Researcher: The site on small nuclear ribonucleoprotein Sm D2 mixes exposed hydrophobic side chains with acidic and basic ones. How does a binder cover the greasy parts without stranding the charges?

The target sequence is: MSRPMDEDTNQGGKNEEEEFNTGPLSVLMMSVKNNTQVLINCRNNKKLLGRVRAFDRHCNMVLENVREMWTEVPKTGKGKKKAQPVNKDRFISKMFLRGDSVIIVLRNPK

The starting 63-residue minibinder is: SFEEFKRGVKGILKNRFEDNKSRLSKADQREIRRLLKEHDNAQTDEEVDGYFAQIMKIIAKVQ

In silico complex, binder last:
Amino acid sequence: MSRPMDEDTNQGGKNEEEEFNTGPLSVLMMSVKNNTQVLINCRNNKKLLGRVRAFDRHCNMVLENVREMWTEVPKTGKGKKKAQPVNKDRFISKMFLRGDSVIIVLRNPK
Amino acid sequence: SFEEFKRGVKGILKNRFEDNKSRLSKADQREIRRLLKEHDNAQTDEEVDGYFAQIMKIIAKVQ
Repeated sequence: MSRPMDEDTNQGGKNEEEEFNTGPLSVLMMSVKNNTQVLINCRNNKKLLGRVRAFDRHCNMVLENVREMWTEVPKTGKGKKKAQPVNKDRFISKMFLRGDSVIIVLRNPK
Repeated sequence: SFEEFKRGVKGILKNRFEDNKSRLSKADQREIRRLLKEHDNAQTDEEVDGYFAQIMKIIAKVQ
């Protein structure tokens, strides 16, 4: 069935708002618009929970009210005792995050 | 550091400006370029926030 050349009547590209509302960056746009938190898994094995103040199409972003979270395994386990993982966090009032550090961005479920 | 944060903010602002430049008036383009230059001289978080807000307000006109 021939479908091909007649189908390239698409108009120009979407504006930025349409692209961000319907594309893979929509989670970031919703955070900006609704002042809601996102959870970001980063390549350094840390998770960031915070609000997106701004972002660009490369996933570079400015975050605010960030809770940075990670897990450490203490090296002091000895003998029959097994070292237990310890959850750590810290607060960062605002930060810049490079897009190439991001593995995945999720909406924060309530 | 503050200088690293400031550099990151500028990068985002420049990318957003370039993505929207063709829909902005020439006057608005000139104003954004002026604000980006003044942002380079910001010494405090409040100054960075001020320039960021002004630039994003202009970009919002075409979104």

Modeller: All structures and binding effects here are computed estimates, untested by experiment. Each step is compared with the working design, the best so far.

Researcher: Binder Gly8 grazes target Phe96, and binder Asp49 forms salt bridges with target Arg53 and Lys94. Do Gly8Lys and Asp49Phe render the binder less effective?

Modeller: Yes, far less in the prediction, with no reliable pose. Neither substitution can be blamed alone.

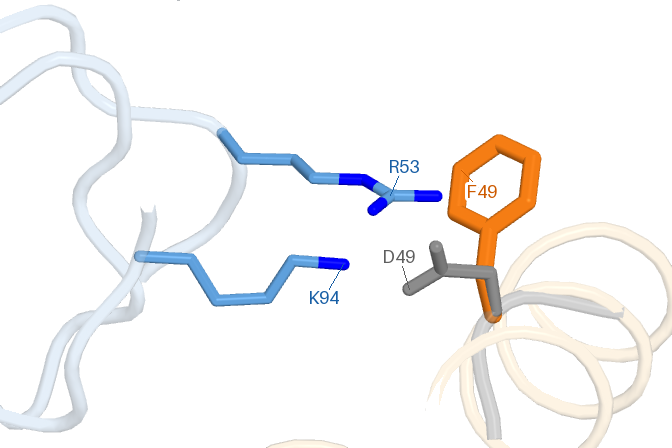
Asp49Phe is overlaid on the earlier pose, old side chain gray, new orange, and target Arg53 and Lys94 blue. These views use one predicted model apiece and draw its polar contacts as dashes; the discussion ignores those that don't recur across predictions.

Researcher: Ile12, in binder helix 1, rests against target Asn60, Met61 and Phe96. Is Ile12Ser expected to bind worse?

Modeller: Yes, far worse, and its placement becomes uncertain. Small, polar serine probably cannot fill the space isoleucine occupies.

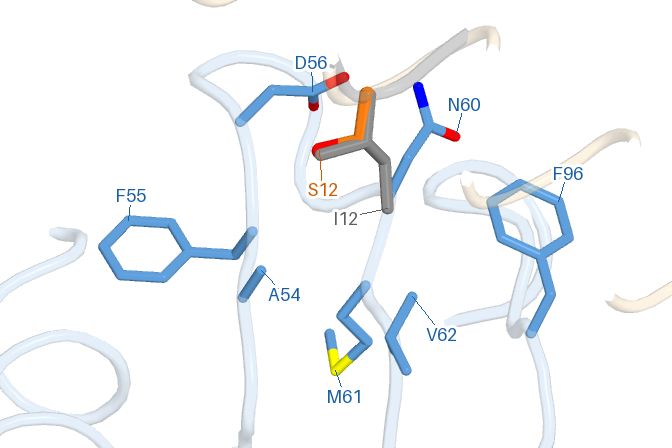
Ile12Ser is overlaid on the earlier pose near target Asn60, Met61 and Phe96.

Researcher: Binder Phe5 nestles among target Val62, Lys94, Met95 and Phe96, while binder Gln63 hydrogen-bonds to target Glu16. Characterise the outcome of Phe5Asp with Gln63Met.

Modeller: Greatly impaired predicted binding, without a dependable pose. Burying a carboxylate in that greasy patch may be costly, though Gln63Met could contribute.

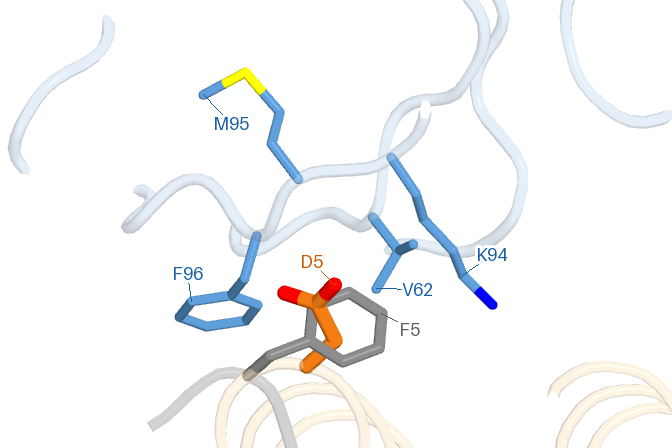
Phe5Asp is shown with target Val62, Lys94, Met95 and Phe96.

Researcher: Binder Val9 brushes target Val62 and Phe96. Binder Asp19 pairs with target Arg57 but lies near the like-charged target Glu16. Do Val9Thr and Asp19Met weaken binding?

Modeller: Yes, predicted binding weakens. Thr9 and binder Phe52 meet target Val62, and Met19 lies against target Glu16, Glu19 and Phe20. That packing may not repay the lost salt bridge.

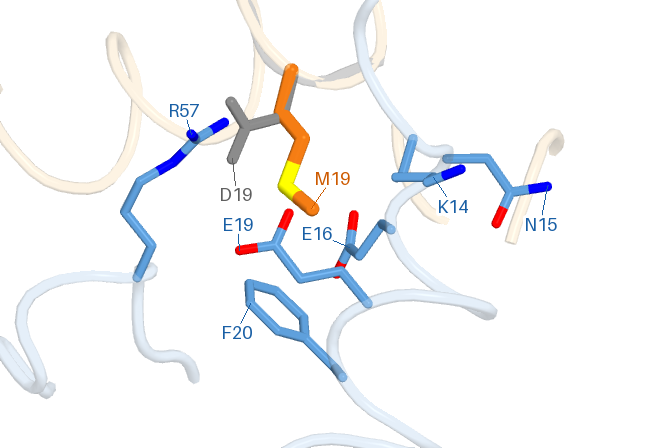
Asp19Met is shown near target Glu16, Glu19, Phe20 and Arg57, with the old binder overlaid on the new pose.

Researcher: Is Gly8Lys alone, replacing the glycine that skims target Phe96, expected to bind worse?

Modeller: Yes, worse. Lys8 leans on Phe96, but binder Arg16 loses its packing against target Glu16, so the added bulk may shift helix 1.

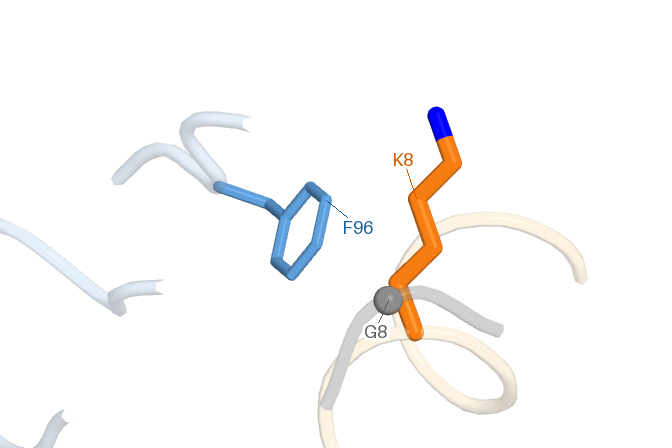
Gly8Lys is shown beside target Phe96.

Researcher: Binder Asn15 hydrogen-bonds to target Asp56, and binder Phe5 covers the patch around target Met95. Characterise Phe5Gln with Asn15Leu.

Modeller: Severely impaired modelled binding, with no trustworthy placement. Losing the ring, the hydrogen bond or both could explain it.

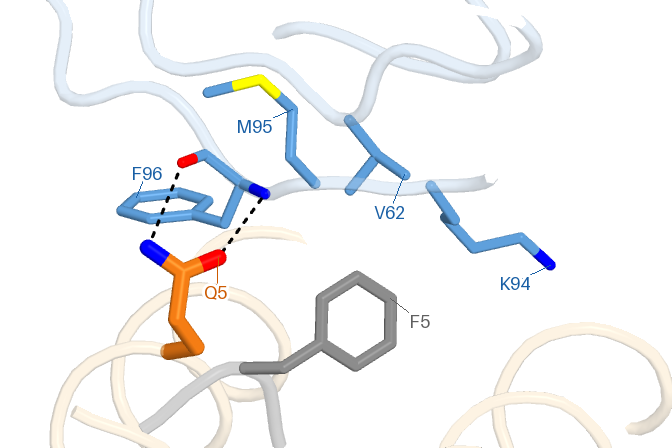
Phe5Gln is shown with target Val62, Lys94, Met95 and Phe96.

Researcher: Binder Phe5 and Ile12 both contact target Phe96. Do Phe5Pro and Ile12Lys make the binder less effective?

Modeller: Yes, far less by prediction, and no clear pose emerges. Proline may distort the helix, while lysine probably brings charge where a hydrocarbon fits.

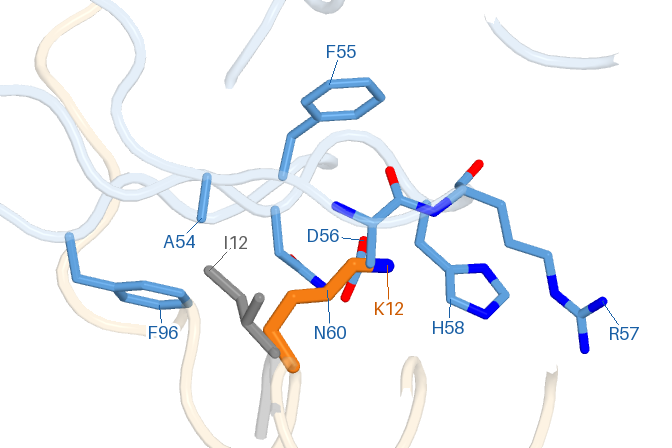
Ile12Lys is overlaid on the earlier pose near target Asp56, Asn60 and Phe96.

Researcher: Binder Asn20 hydrogen-bonds to target Glu16, whereas Gln29, in binder helix 2, has no lasting target contact. Is Asn20Lys with Gln29Arg expected to bind worse?

Modeller: No, about equally, so the starting sequence remains the working design. Lys20 lies against Glu16, while binder Arg16 stops packing there and binder Phe5 loses target Phe96. Binder Asp19 escapes Glu16's like charge, so gains and losses may cancel.

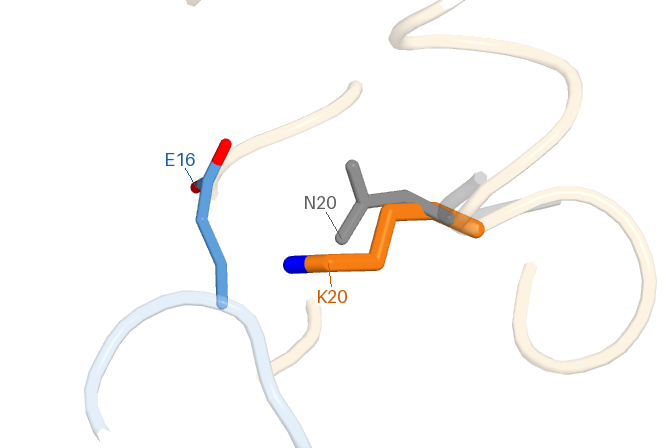
Asn20Lys is shown beside target Glu16.

Researcher: In binder helix 3, Asp45 grazes target Lys94, and Phe52 covers target Arg53 and Ala54. Characterise Asp45Glu with Phe52Val.

Modeller: Improved predicted binding, and both enter the working design. Glu45 and binder Asp49 now pack against Lys94, while Val52 only brushes Ala54. Binder Ile12 gains target Ala54, and binder Arg16 gains packing against target Phe55. Glutamate's longer reach may help, or the smaller valine may let helix 1 settle closer.

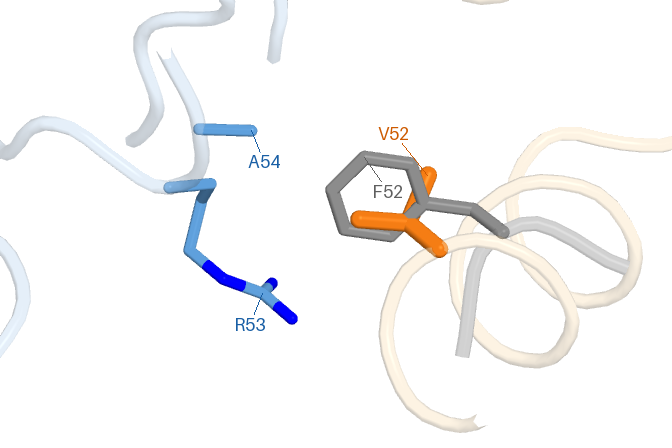
Phe52Val is shown with target Arg53 and Ala54.

Researcher: Binder Ile12 now sits among target Ala54, Phe55, Asp56, Asn60, Met61 and Phe96, and binder Arg23 skims target Asn15. Do Ile12Tyr and Arg23Leu weaken binding?

Modeller: Yes, predicted binding falls sharply, leaving the pose uncertain. Tyrosine is plausibly too large for that niche, though its effect is not isolated.

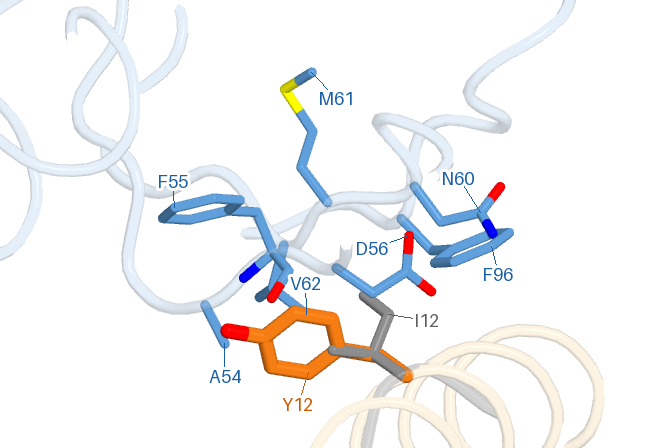
Ile12Tyr is overlaid on the earlier pose near target Ala54, Asn60 and Phe96.

Researcher: Binder Phe5 still covers the target's Met95 patch, and binder Asn15 bonds to target Asp56. Is Phe5Ile with Asn15Asp expected to bind worse?

Modeller: Yes, much worse, with no credible pose. Isoleucine may cover less than the ring, and aspartate may repel Asp56.

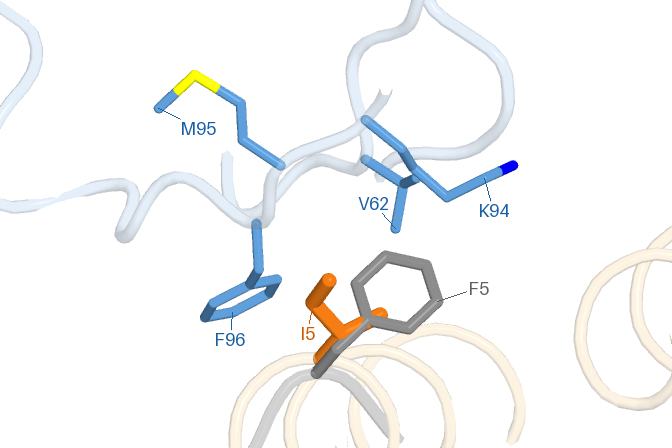
Phe5Ile is shown with target Val62, Lys94, Met95 and Phe96.

Researcher: Binder Asp49 packs against target Lys94 and forms a salt bridge with it. Characterise Asp49Phe alone.

Modeller: Improved computed binding, so it is carried forward. Phe49 contacts target Arg53, Val62, Glu64 and Lys94. Binder Met56 gains target Ala54, though binder Phe5 loses Val62. Covering valine and the hydrocarbon stems of charged residues apparently outweighs the salt bridge. The earlier setback with this substitution involved Gly8Lys and a different background.

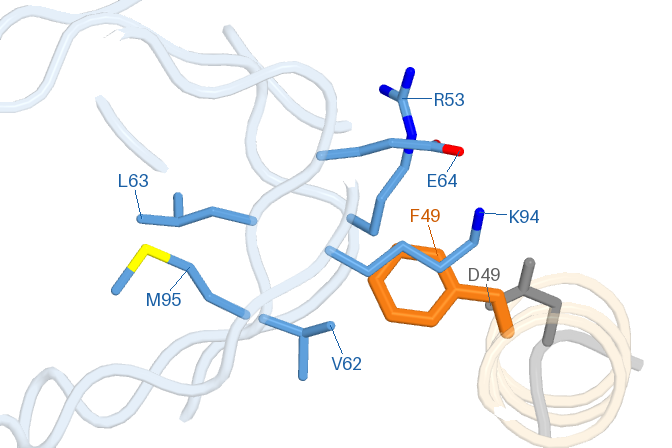
Asp49Phe is shown with target Arg53, Val62, Glu64 and Lys94.

Researcher: Do Phe49Ile and Asn20Asp, replacing that ring and the binder amide bonded to target Glu16, render the binder less effective?

Modeller: No, more effective in the prediction, and both join the working design. Ile49 keeps target Lys94, while Asp20 has no stable target partner. Binder Phe5 regains target Val62, and binder Gln63 reaches target Lys33. Binder Arg16 loses its hydrogen bond to the target's Phe55 backbone, but binder Asp19 is no longer near Glu16. Restored packing or eased repulsion may explain the gain, and neither substitution earns sole credit.

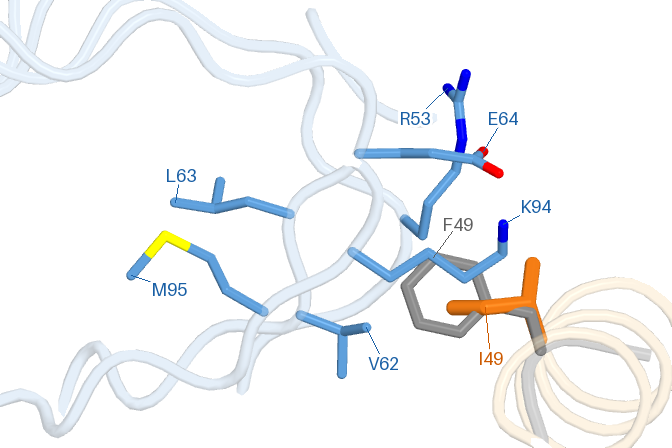
Phe49Ile is shown with target Arg53, Val62, Glu64 and Lys94.

Researcher: Binder Glu45 now only brushes target Lys94, while binder Ile49 rests on it. Is Glu45Ser with Ile49Phe expected to bind worse?

Modeller: Yes, far worse, without a reliable placement. Phenylalanine was tolerated here before, which casts suspicion on losing glutamate's charge near Lys94.

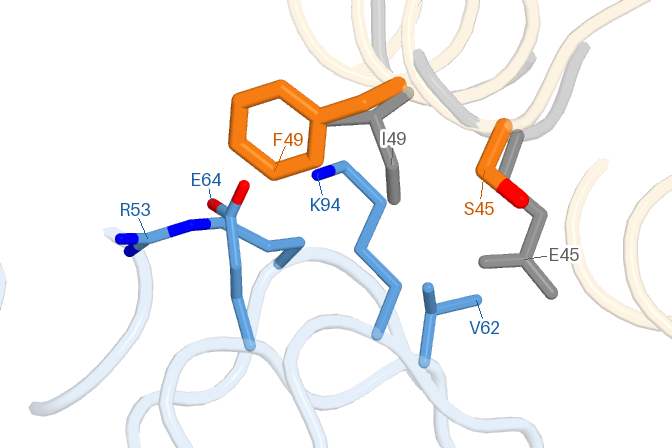
Ile49Phe and Glu45Ser are overlaid on the earlier pose near target Arg53, Val62, Glu64 and Lys94.

Researcher: Binder Ile12 still occupies the niche lined by target Ala54, Met61 and Phe96. Characterise Ile12Val.

Modeller: Sharply impaired modelled binding, and the pose is in doubt. Valine is only one carbon smaller, which suggests that this niche demands a close fit as well as hydrophobicity.

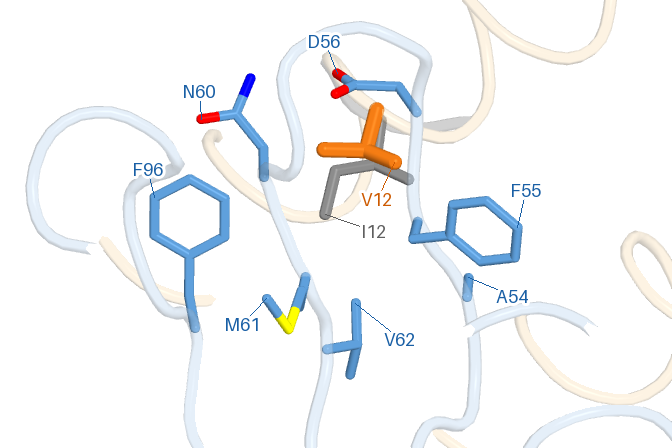
Ile12Val is overlaid on the earlier pose near target Ala54, Met61 and Phe96.

Researcher: Binder Asp19 forms a salt bridge with target Arg57, and binder Glu45 skims target Lys94. Do Asp19Gln and Glu45Ser render the binder less effective?

Modeller: Yes, far less in the prediction, with the pose unresolved. Each substitution removes an acid near a basic target residue, so either could be responsible.

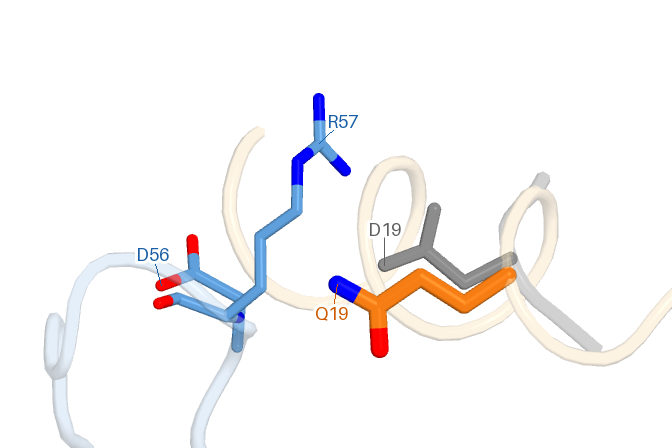
Asp19Gln is overlaid on the earlier pose near target Asp56 and Arg57.

Researcher: Binder Gly8 grazes target Phe96, and binder Ile49 leans on target Lys94. Is Gly8Glu with Ile49Trp expected to bind worse?

Modeller: Yes, much worse, with no convincing placement. Both add bulk, and either may crowd the interface.

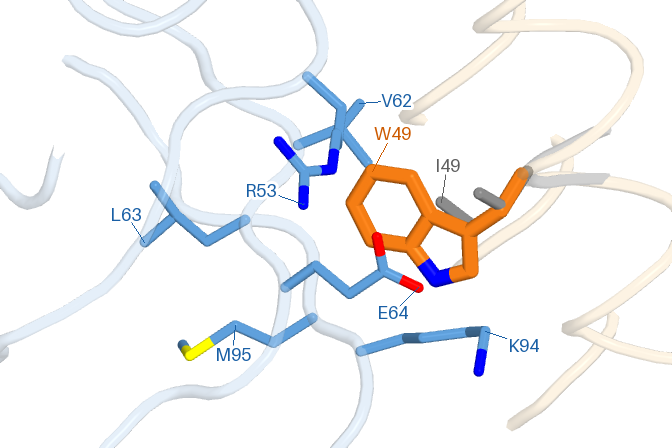
Ile49Trp is overlaid on the earlier pose near target Arg53, Val62, Glu64 and Lys94.

Researcher: Binder Asn15 lies against target Asp56 and hydrogen-bonds to it. Characterise Asn15Tyr.

Modeller: Greatly impaired computed binding, without a dependable pose. The large ring probably cannot reproduce the compact amide's hydrogen bond.

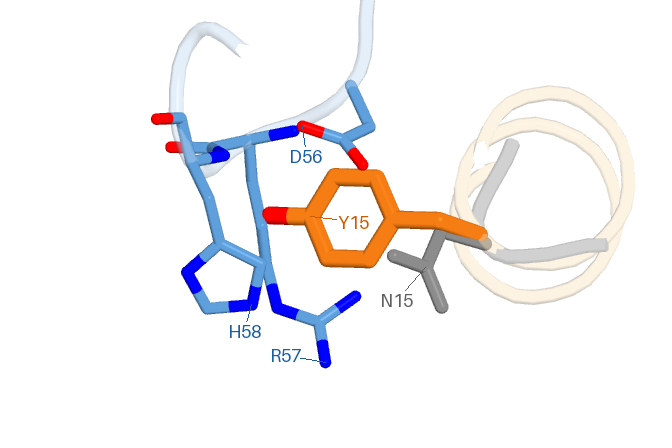
Asn15Tyr is overlaid on the earlier pose near target Asp56, Arg57 and His58.

Researcher: Binder Leu13 makes only glancing contact with target Ala54. Does Leu13Phe weaken binding?

Modeller: Yes, predicted binding drops steeply, and the placement is uncertain. That slight contact does not explain the loss, though the ring might disturb the binder's own helix packing.

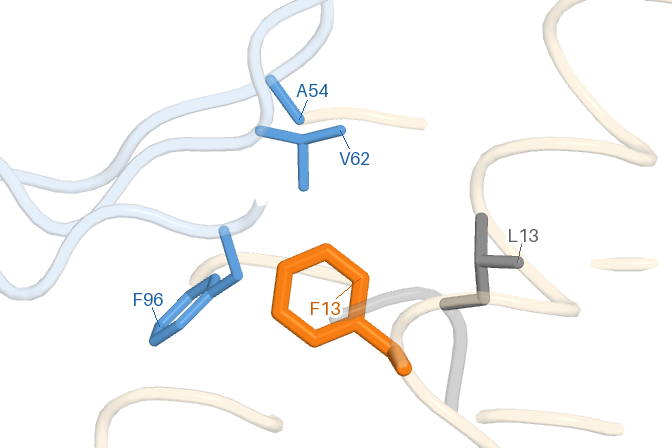
Leu13Phe is shown with target Ala54, Val62 and Phe96.

Researcher: Which design is best overall?

Modeller: The one carrying Asn20Asp, Asp45Glu, Asp49Ile and Phe52Val. It is predicted to bind far better than the start, with a confidently modelled interface.

Its sequence is: SFEEFKRGVKGILKNRFEDDKSRLSKADQREIRRLLKEHDNAQTEEEVIGYVAQIMKIIAKVQ

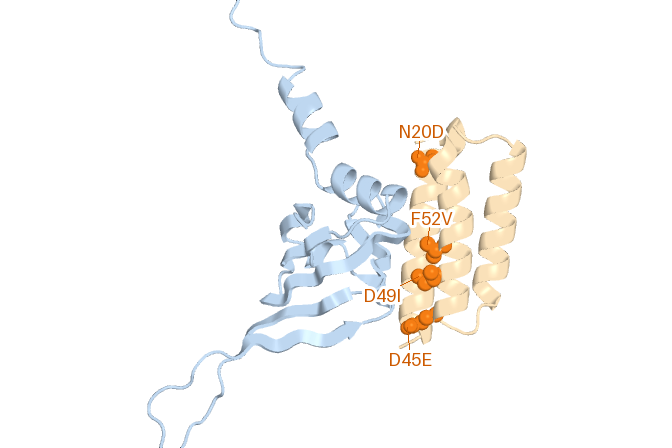
The final complex is shown with the target pale blue, the binder pale orange and the changed side chains as orange spheres.

Researcher: What does this target want from a binder?

Modeller: The predictions favor an interface carried by binder helix 1. Phe5 supplies a ring over target Val62, Lys94, Met95 and Phe96, and Ile12 fills the neighbouring niche. Binder Asn15 offers a small amide to target Asp56, binder Arg16 lies along target Phe55 and Asp56, and binder Asp19 pairs with target Arg57.

On binder helix 3, they favor glutamate at 45 and a moderately sized hydrophobic residue at 49, both near target Lys94, with valine at 52, although much of that evidence comes from paired substitutions. They disfavor shrinking Ile12, adding bulk at binder positions 8, 13 or 15, and probably replacing Phe5 or removing the acids at 19 and 45.